Side-chain swaps in a minibinder designed against a thioredoxin

The target was thioredoxin from Candidatus Legionella polyplacis, a member of a family of small proteins that reduce disulfide bonds. The binding site was formed largely by loops, which carried Trp30, Val59, Asp60 and Val71 to Ile74, and was bordered by helical residues (Pro33, Leu63, Pro66 and Lys67 in the numbering below) and by Ile90 on a strand.

Target sequence: MYIKTLDDKNFDNELMNSNGFFLIDFWADWCNPCMALLPILEELSVEYKGVILFGKINVDINLDIPKRYNVMSIPTLILFKDGVLVDRKIGSVSKLDILNFIDLNR

Starting binder, 83 residues: NEFEKELKEFYKAFKKHALKRTGNPEKAEEMAYKAMLKVESPETMLEAAVEVLKKGLGIDDEEARKIAEEILKDFKERLKKNQ

Co-folded model of the target and the binder:
């Protein structure tokens, strides 16, 4: 699995260095839909290795970045291209929904 | 989108009551944001509020539920005004 752990301190640097698509998962341990989504993202991170970067940020201990991007509920997926937000997906989603989300923005 | 509207009003109601009790705008905002994030559906609002109030104010479950019910009453009144 190839999912980067992001926090309020490293987010901007990691995003700046991403060069391409970066899919970021906003999550917390107490969020059951987030826990169901995580293995799907792990699988996709292997499948898209070298093509799309994957990251996750725990909103229970990081509040600055979630607030900056107006995250109001979790799970939320935000897709960036070259450091710029291009789309977001809110709520519980299937693997097919995530694949379509990625493909529509590529 | 209706749920997003409800989350915004819950956040506002929570923040108001948290500010009243902490006297600290930054702490009130932090507590309100954490409470909003814990809401999975309208049915989970009470428990989300209780959990954040207990931790943020250092109070027991009974006292937190009392405040949470005040917050939900304010939330429901805010939704009615927006209809």
């Amino acid at each position: 699995m190839y999912i980067k752990t992001l926090d309020d301190k490293n987010f901007d640097n990691e995003l700046m260095n991403s060069n391409g698509f970066f899919l970021i998962d906003f999550w917390a341990d107490w969020c059951n839909p987030c826990m169901a989504l995580l293995p799907i993202l792990e699988e996709l991170s292997v499948e898209y290795k070298g093509v799309i970067l994957f990251g996750k940020i725990n909103v229970d201990i990081n509040l600055d970045i979630p607030k900056r991007y107006n995250v109001m509920s979790i799970p939320t997926l935000i897709l960036f291209k070259d450091g710029v937000l291009v789309d977001r997906k809110i709520g519980s989603v299937s693997k097919l929904d995530i694949l379509n989300f990625i493909d529509l923005n590529r | 989108n209706e749920f997003e509207k409800e989350l915004k009003e819950f956040y506002k109601a929570f923040k108001k009551h948290a500010l009243k009790r902490t006297g600290n705008p930054e702490k009130a905002e932090e507590m309100a944001y954490k409470a909003m994030l814990k809401v999975e559906s309208p049915e989970t609002m009470l428990e989300a509020a209780v959990e954040v109030l207990k931790k943020g104010l250092g109070i027991d479950d009974e006292e937190a539920r009392k405040i949470a019910e005040e917050i939900l009453k304010d939330f429901k009144e805010r939704l009615k005004k927006n209809q």

All structures and outcomes here were computed by modelling, and none was measured in an assay.

The binder initially engaged the target mainly through its second helix. There, Glu29 formed a salt bridge with target Lys67, and Glu30 and Lys34 lay against target Leu63. Binder Tyr33 rested on target Leu63, Pro66 and Lys67 and hydrogen-bonded to the backbone of Pro66 and Val71. Binder Leu37 touched target Val59, Val71, Met72 and Ser73, while Lys38 lay on target Trp30. Binder Met36, with Leu7 and Lys8 from the first helix, surrounded target Met72. Each round applied swaps to the running best, initially this design.

1. Carrying E29Y, the binder was predicted to be severely impaired in binding relative to the running best. The tyrosine still touched target Lys67, but the salt bridge was gone, and binder Tyr33 also stopped packing against that lysine. A neutral ring apparently could not substitute for a charge pair at this spot on the second helix. The swap was dropped.

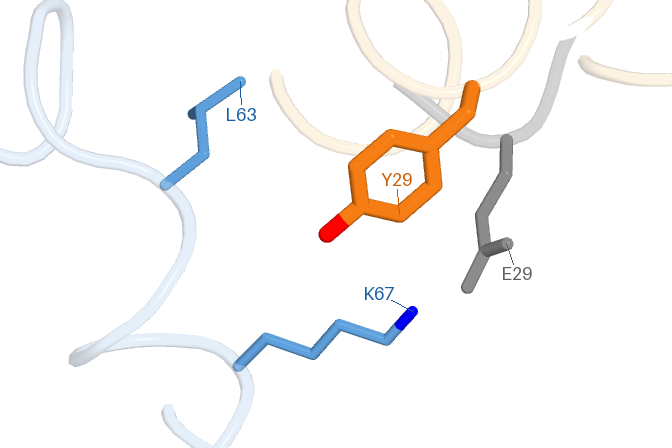
E29Y beside target Leu63 and Lys67, with the old side chain in gray, the new one in orange and target residues in blue. Only one of the repeated predictions is pictured each time, with dashes for its possible hydrogen bonds; the description keeps to bonds found in a majority of the models.

2. Here M36V+E40M kept predicted binding about steady. Valine at binder position 36 retained the contact with target Met72 despite its shorter side chain. In the loop after the second helix, Glu40 had no persistent partner, whereas methionine reached target Pro33. This added nonpolar contact brought no net gain, although the two swaps may have offset each other. Neither was kept.

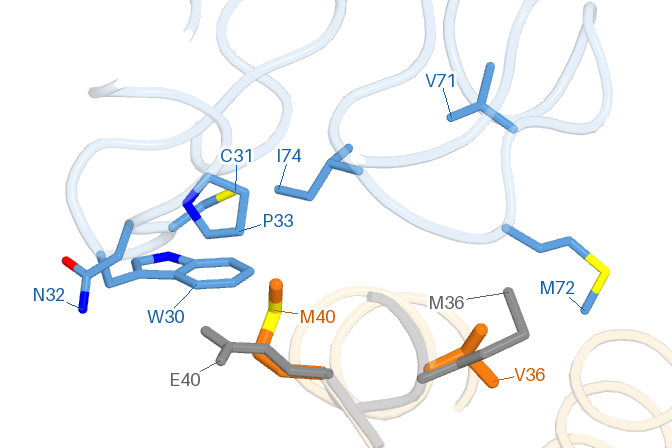
M36V+E40M with target Trp30, Cys31, Asn32, Pro33, Val71, Met72 and Ile74.

3. Predicted affinity after K34R stood above that of the running best. The lysine had only leaned on target Leu63. Arginine preserved that contact and added both a salt bridge with target Asp60 and a hydrogen bond to its backbone. Its longer reach and several hydrogen-bond donors probably let it engage the acidic loop while still covering the leucine. K34R was carried forward.

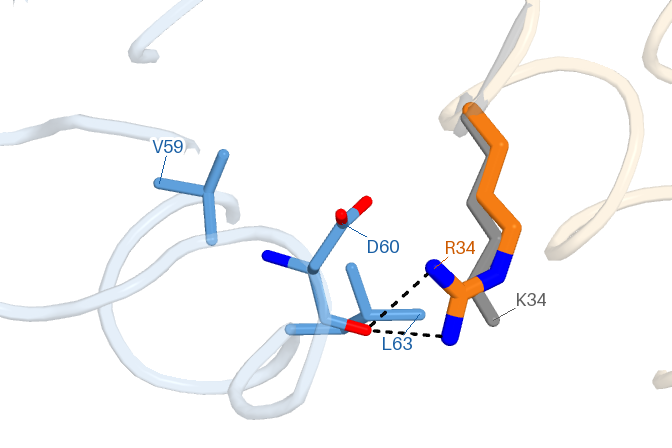
K34R with target Val59, Asp60 and Leu63.

4. Once L7H+R34Y was made, the modelled interaction with the target was badly undermined. Binder His7 still touched target Met72, and binder Phe3 gained a contact with target Ser73. Tyr34 lay against target Asp60 and Leu63 and hydrogen-bonded to the aspartate, but could not form a salt bridge. The missing charge was a plausible cause, though the more polar residue at position 7 may have contributed. The pair was discarded.

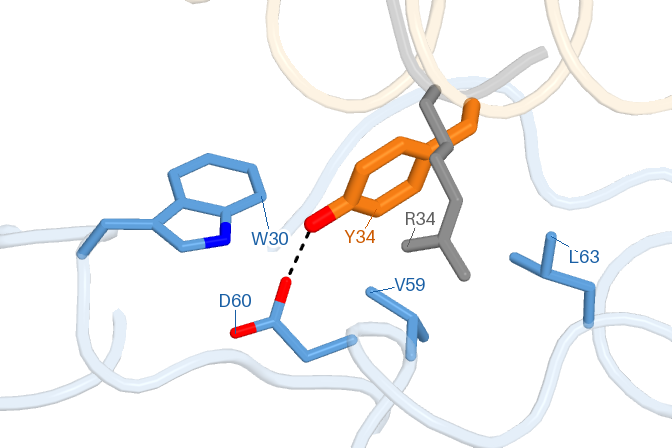
R34Y with target Trp30, Val59, Asp60 and Leu63.

5. The modelled complex suggested that R34E greatly loosened binding compared with the running best. No reliable binding arrangement emerged, so new contacts could not be assigned. The swap put a negative charge where arginine had paired with target Asp60, presumably exchanging attraction for repulsion. Arg34 stayed.

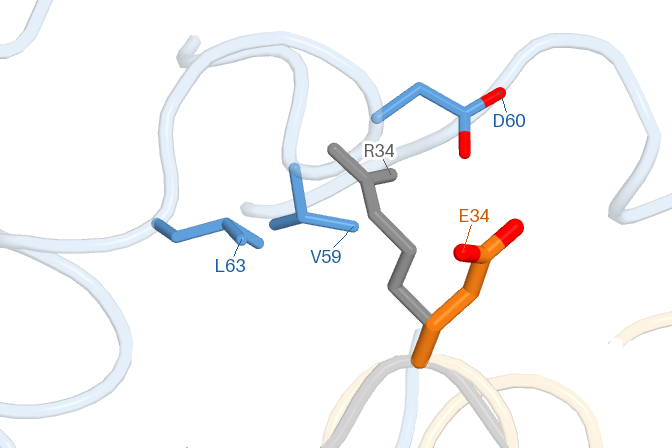
R34E, laid onto the earlier design's pose, with target Val59, Asp60 and Leu63.

6. Carrying K8I, the binder was essentially unchanged in predicted binding. Isoleucine at this first-helix position touched target Met72, as lysine had. The contact likely relied on the hydrocarbon part of the side chain, with little need for the charge. The swap was not adopted.

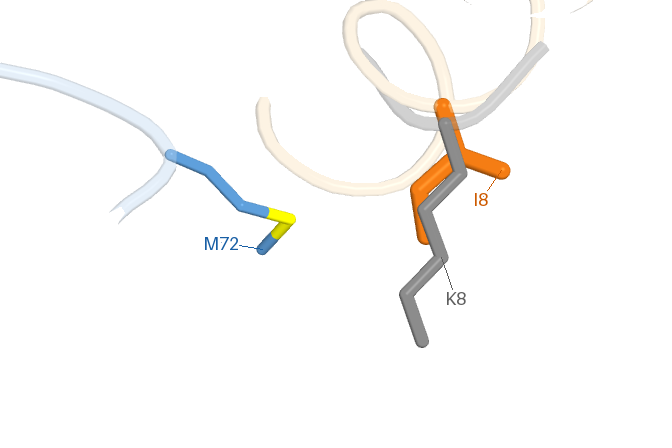
K8I beside target Met72.

7. Here E29Y+K38M sharply lowered predicted binding. Met38 stayed against target Trp30, but Tyr29 again gave up the salt bridge with target Lys67. Binder Tyr33 lost its packing on Lys67 and a hydrogen bond that it made to that residue's backbone in the running best. Binder Leu7 left target Met72, while Leu37 gained target Ser73. Because E29Y alone had already been costly, the effect of K38M remained unclear. Both were dropped.

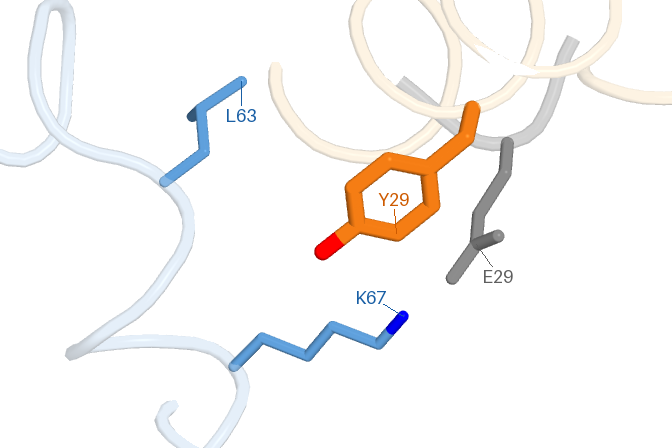
E29Y with target Leu63 and Lys67.

8. Predicted affinity after Y33W+L37M stood far below that of the running best. The variant could not be placed on the target with confidence. Both positions lay at the center of the interface, where Tyr33 had bonded to the target backbone and Leu37 had fitted against target Val59, Val71 and Met72. Tryptophan is bulkier and lacks the hydroxyl, and methionine is unbranched and more flexible, so either could have disturbed the fit. The original residues were retained.

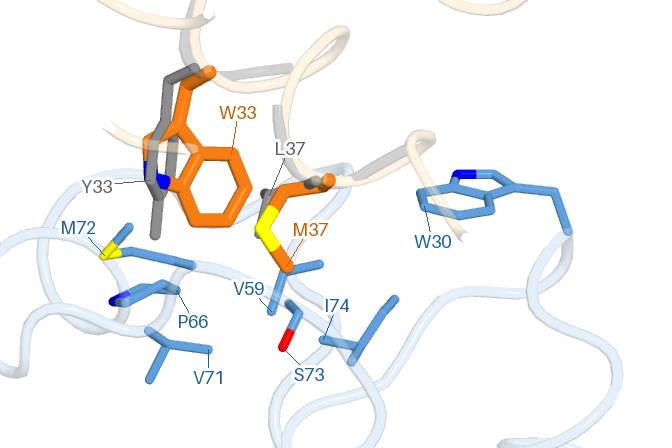
Y33W+L37M with target Trp30, Val59, Pro66, Val71, Met72, Ser73 and Ile74.

9. Once R34N was made, the predicted interaction was greatly weakened. Modelling gave no dependable complex. Asparagine can donate hydrogen bonds, but it is neutral and probably too short to span target Leu63 and Asp60. Together with the earlier variants, this suggested that binder position 34 needed both length and positive charge. Arginine was kept.

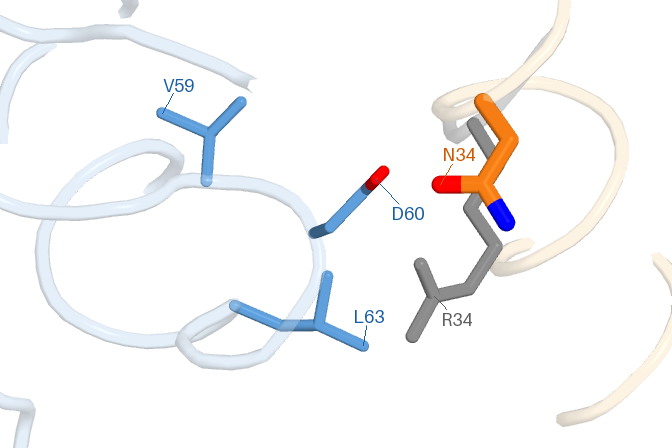
R34N with target Val59, Asp60 and Leu63.

10. The modelled complex suggested that K8M+E29L loosened binding substantially. Met8 maintained the contact with target Met72, whereas Leu29 lost the salt bridge with target Lys67 and found no lasting partner. Since position 8 had tolerated isoleucine, removal of the acid was the likelier cause, although this pair did not isolate it. Neither swap was retained.

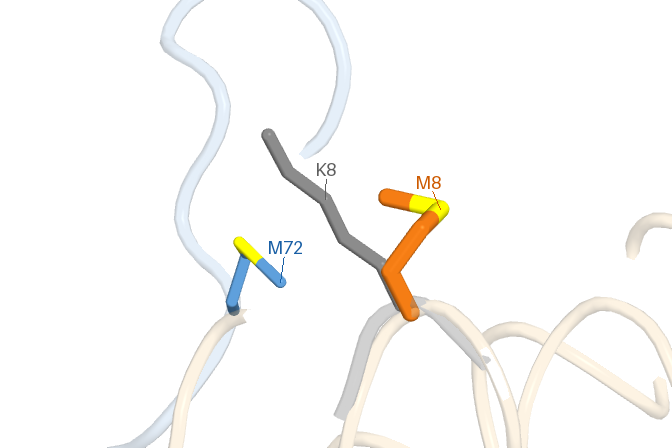
K8M beside target Met72.

11. Carrying K38E, the binder was heavily impaired in predicted binding. Glutamate still touched target Trp30, and binder Leu37 gained target Ser73, but Tyr33 lost its hydrogen bond to the backbone of target Lys67. These shifts seemed modest for so large a decline. The charge reversal may have mattered more, because the electron-rich face of a tryptophan ring favors a cation over a carboxylate. The swap was rejected.

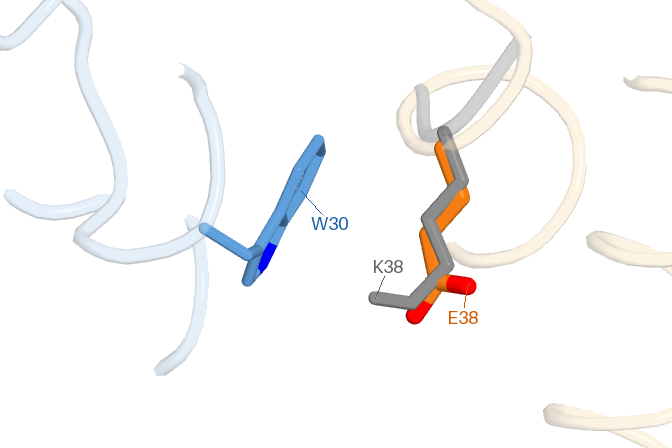
K38E beside target Trp30.

12. Here Y33E+K38H lowered predicted binding by a wide margin. The position of the binder on the target became uncertain. Glutamate removed the ring that had covered target Leu63, Pro66 and Lys67 and placed an acid near backbone carbonyls. Histidine offered target Trp30 a shorter, mostly uncharged partner. Either could have been responsible, and both were dropped.

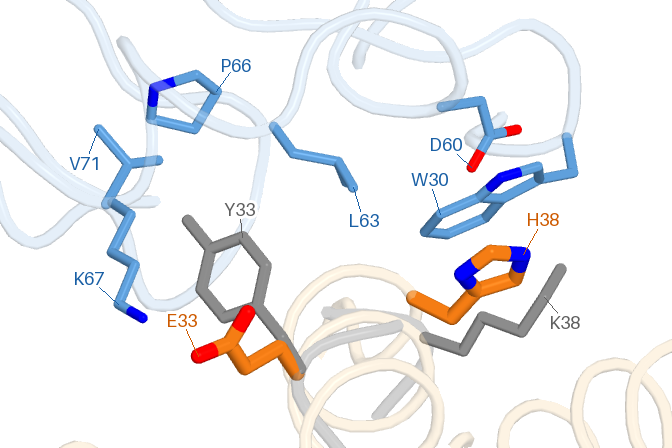
Y33E+K38H with target Trp30, Asp60, Leu63, Pro66, Lys67 and Val71.

13. Predicted affinity after Y33F stood below that of the running best. Phenylalanine preserved the packing against target Leu63, Pro66 and Lys67, and binder Leu37 gained target Ser73, but the hydrogen bonds to the backbone of Pro66, Lys67 and Val71 all disappeared. As only the hydroxyl had been removed, those bonds appeared to matter. The decline was smaller than for either pair that replaced Tyr33, consistent with the ring also contributing. Tyrosine stayed.

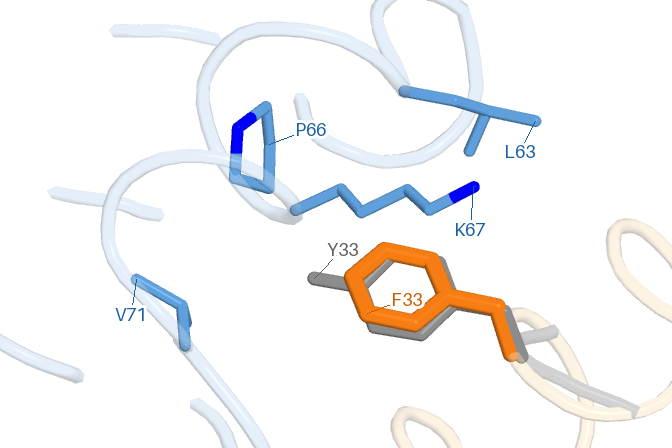
Y33F with target Leu63, Pro66, Lys67 and Val71.

14. Once M36K+K38L was made, the computed interaction was severely undermined. No trustworthy arrangement of the two proteins was found. The pair introduced a charge beside target Met72, where methionine and valine had both been accommodated, and removed the cation beside target Trp30. Their separate effects could not be resolved, and neither was kept.

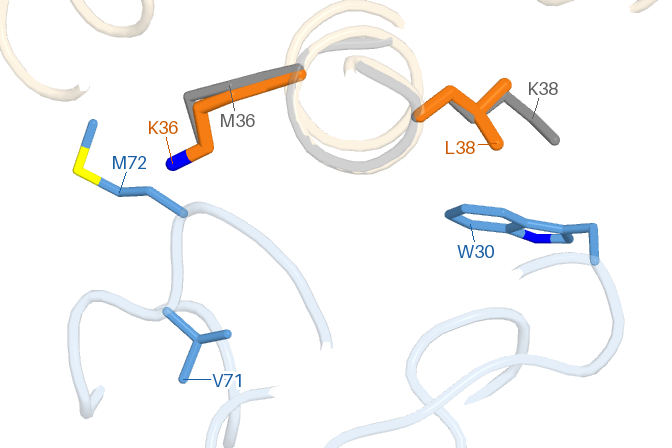
M36K+K38L, laid onto the earlier design's pose, with target Trp30, Val71 and Met72.

15. The modelled complex suggested that L7I+E30I loosened binding considerably. Unlike leucine, Ile7 did not stay in contact with target Met72, while Ile30 still touched target Leu63. Binder Tyr33 lost its hydrogen bonds to the backbone of target Pro66 and Lys67, Arg34 came off target Leu63, and Leu37 gained target Trp30 and Ser73. These scattered changes suggested that one or both β-branched residues had shifted how the helices sat. The pair was discarded.

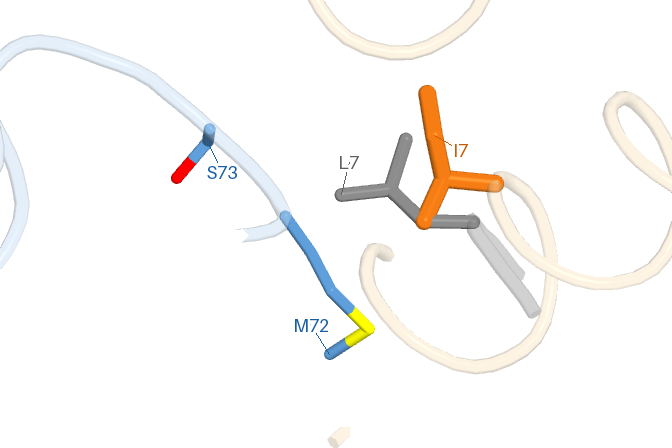
L7I with target Met72 and Ser73.

16. Carrying K38R, the binder was improved in predicted binding over the running best. Arginine lay against target Trp30, as lysine had, so no new partner explained the gain. Its flat, positively charged guanidinium group may have stacked better on the indole ring, which would also fit the poor showing of glutamate. K38R was carried forward.

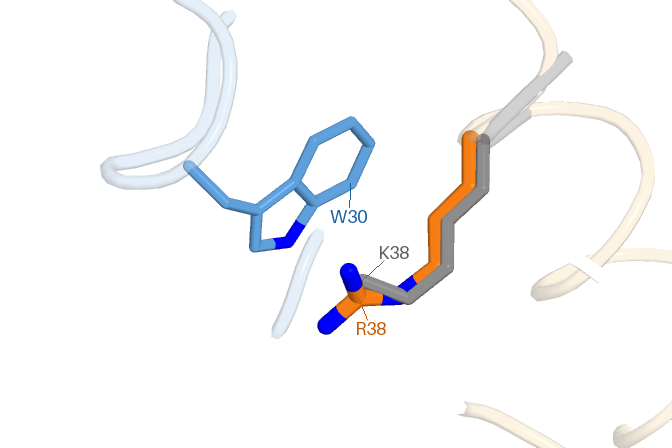
K38R beside target Trp30.

17. Here H17I+E40Q raised predicted binding. Neither histidine nor isoleucine at binder position 17, in the first helix, made sustained contact with the target. Glu40 had only grazed target Trp30, Cys31, Asn32 and Pro33, and Gln40 similarly brushed Trp30, Pro33 and Ile74. The contacts therefore did not explain the gain. Removing a charge near nonpolar residues or stabilizing the binder's fold may have helped, but neither swap could be credited alone. Both were carried forward.

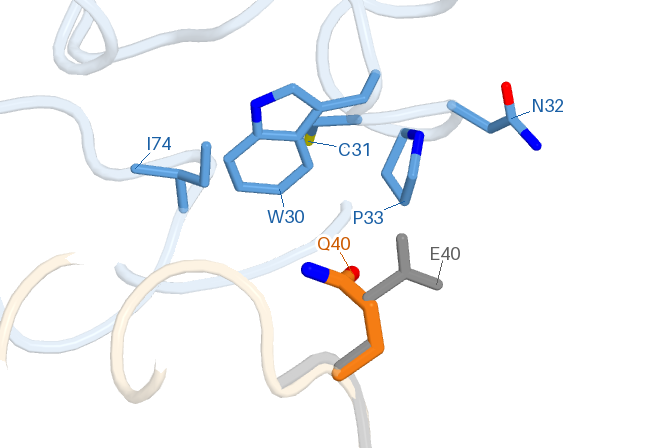
E40Q with target Trp30, Cys31, Asn32, Pro33 and Ile74.

18. Predicted affinity after K80R stood about level with that of the running best. This position lay in the binder's fourth helix, and neither side chain engaged the target. With the charge conserved and no partner nearby, the swap probably had little to act on. It was not adopted.

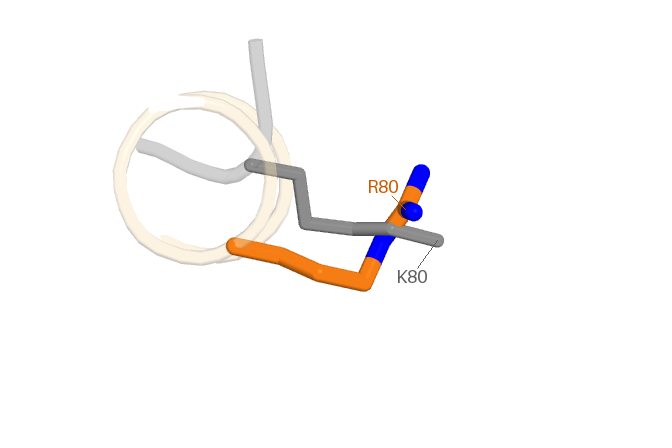
K80R, with no target residue close enough to be drawn.

The best design overall came from round 17 and carried H17I+K34R+K38R+E40Q. Its interface was modelled with confidence, and its predicted binding was far better than that of the starting design.

Final binder: NEFEKELKEFYKAFKKIALKRTGNPEKAEEMAYRAMLRVQSPETMLEAAVEVLKKGLGIDDEEARKIAEEILKDFKERLKKNQ

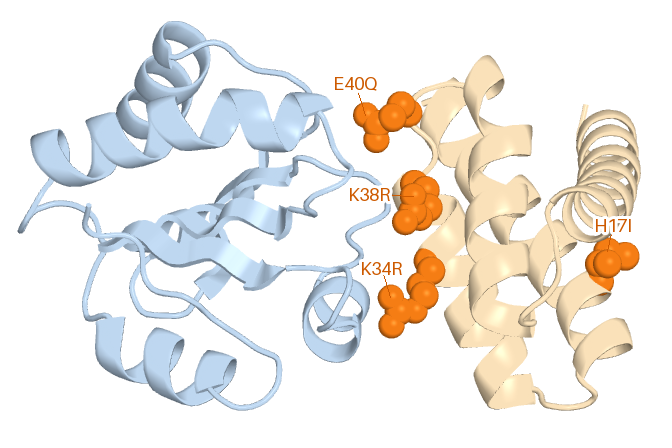
The whole final complex, with the target in pale blue, the binder in pale orange and side chains that differ from the start as orange spheres.

Against this target, the predictions favored a binder helix presenting an acid at position 29 for target Lys67, tyrosine at 33 for both packing and backbone hydrogen bonds, and arginines at 34 for target Asp60 and Leu63 and at 38 for target Trp30. Nonpolar contacts completed the interface, with Leu37 against target Val59, Val71 and Met72, and Leu7 and Met36 around Met72, although these positions were varied only in pairs. Position 8 tolerated isoleucine, and Ile17 and Gln40 were favored together. The predictions argued against removing the acid at 29 or the hydroxyl at 33, placing a neutral residue at 34, and putting a negative charge at either 34 or 38.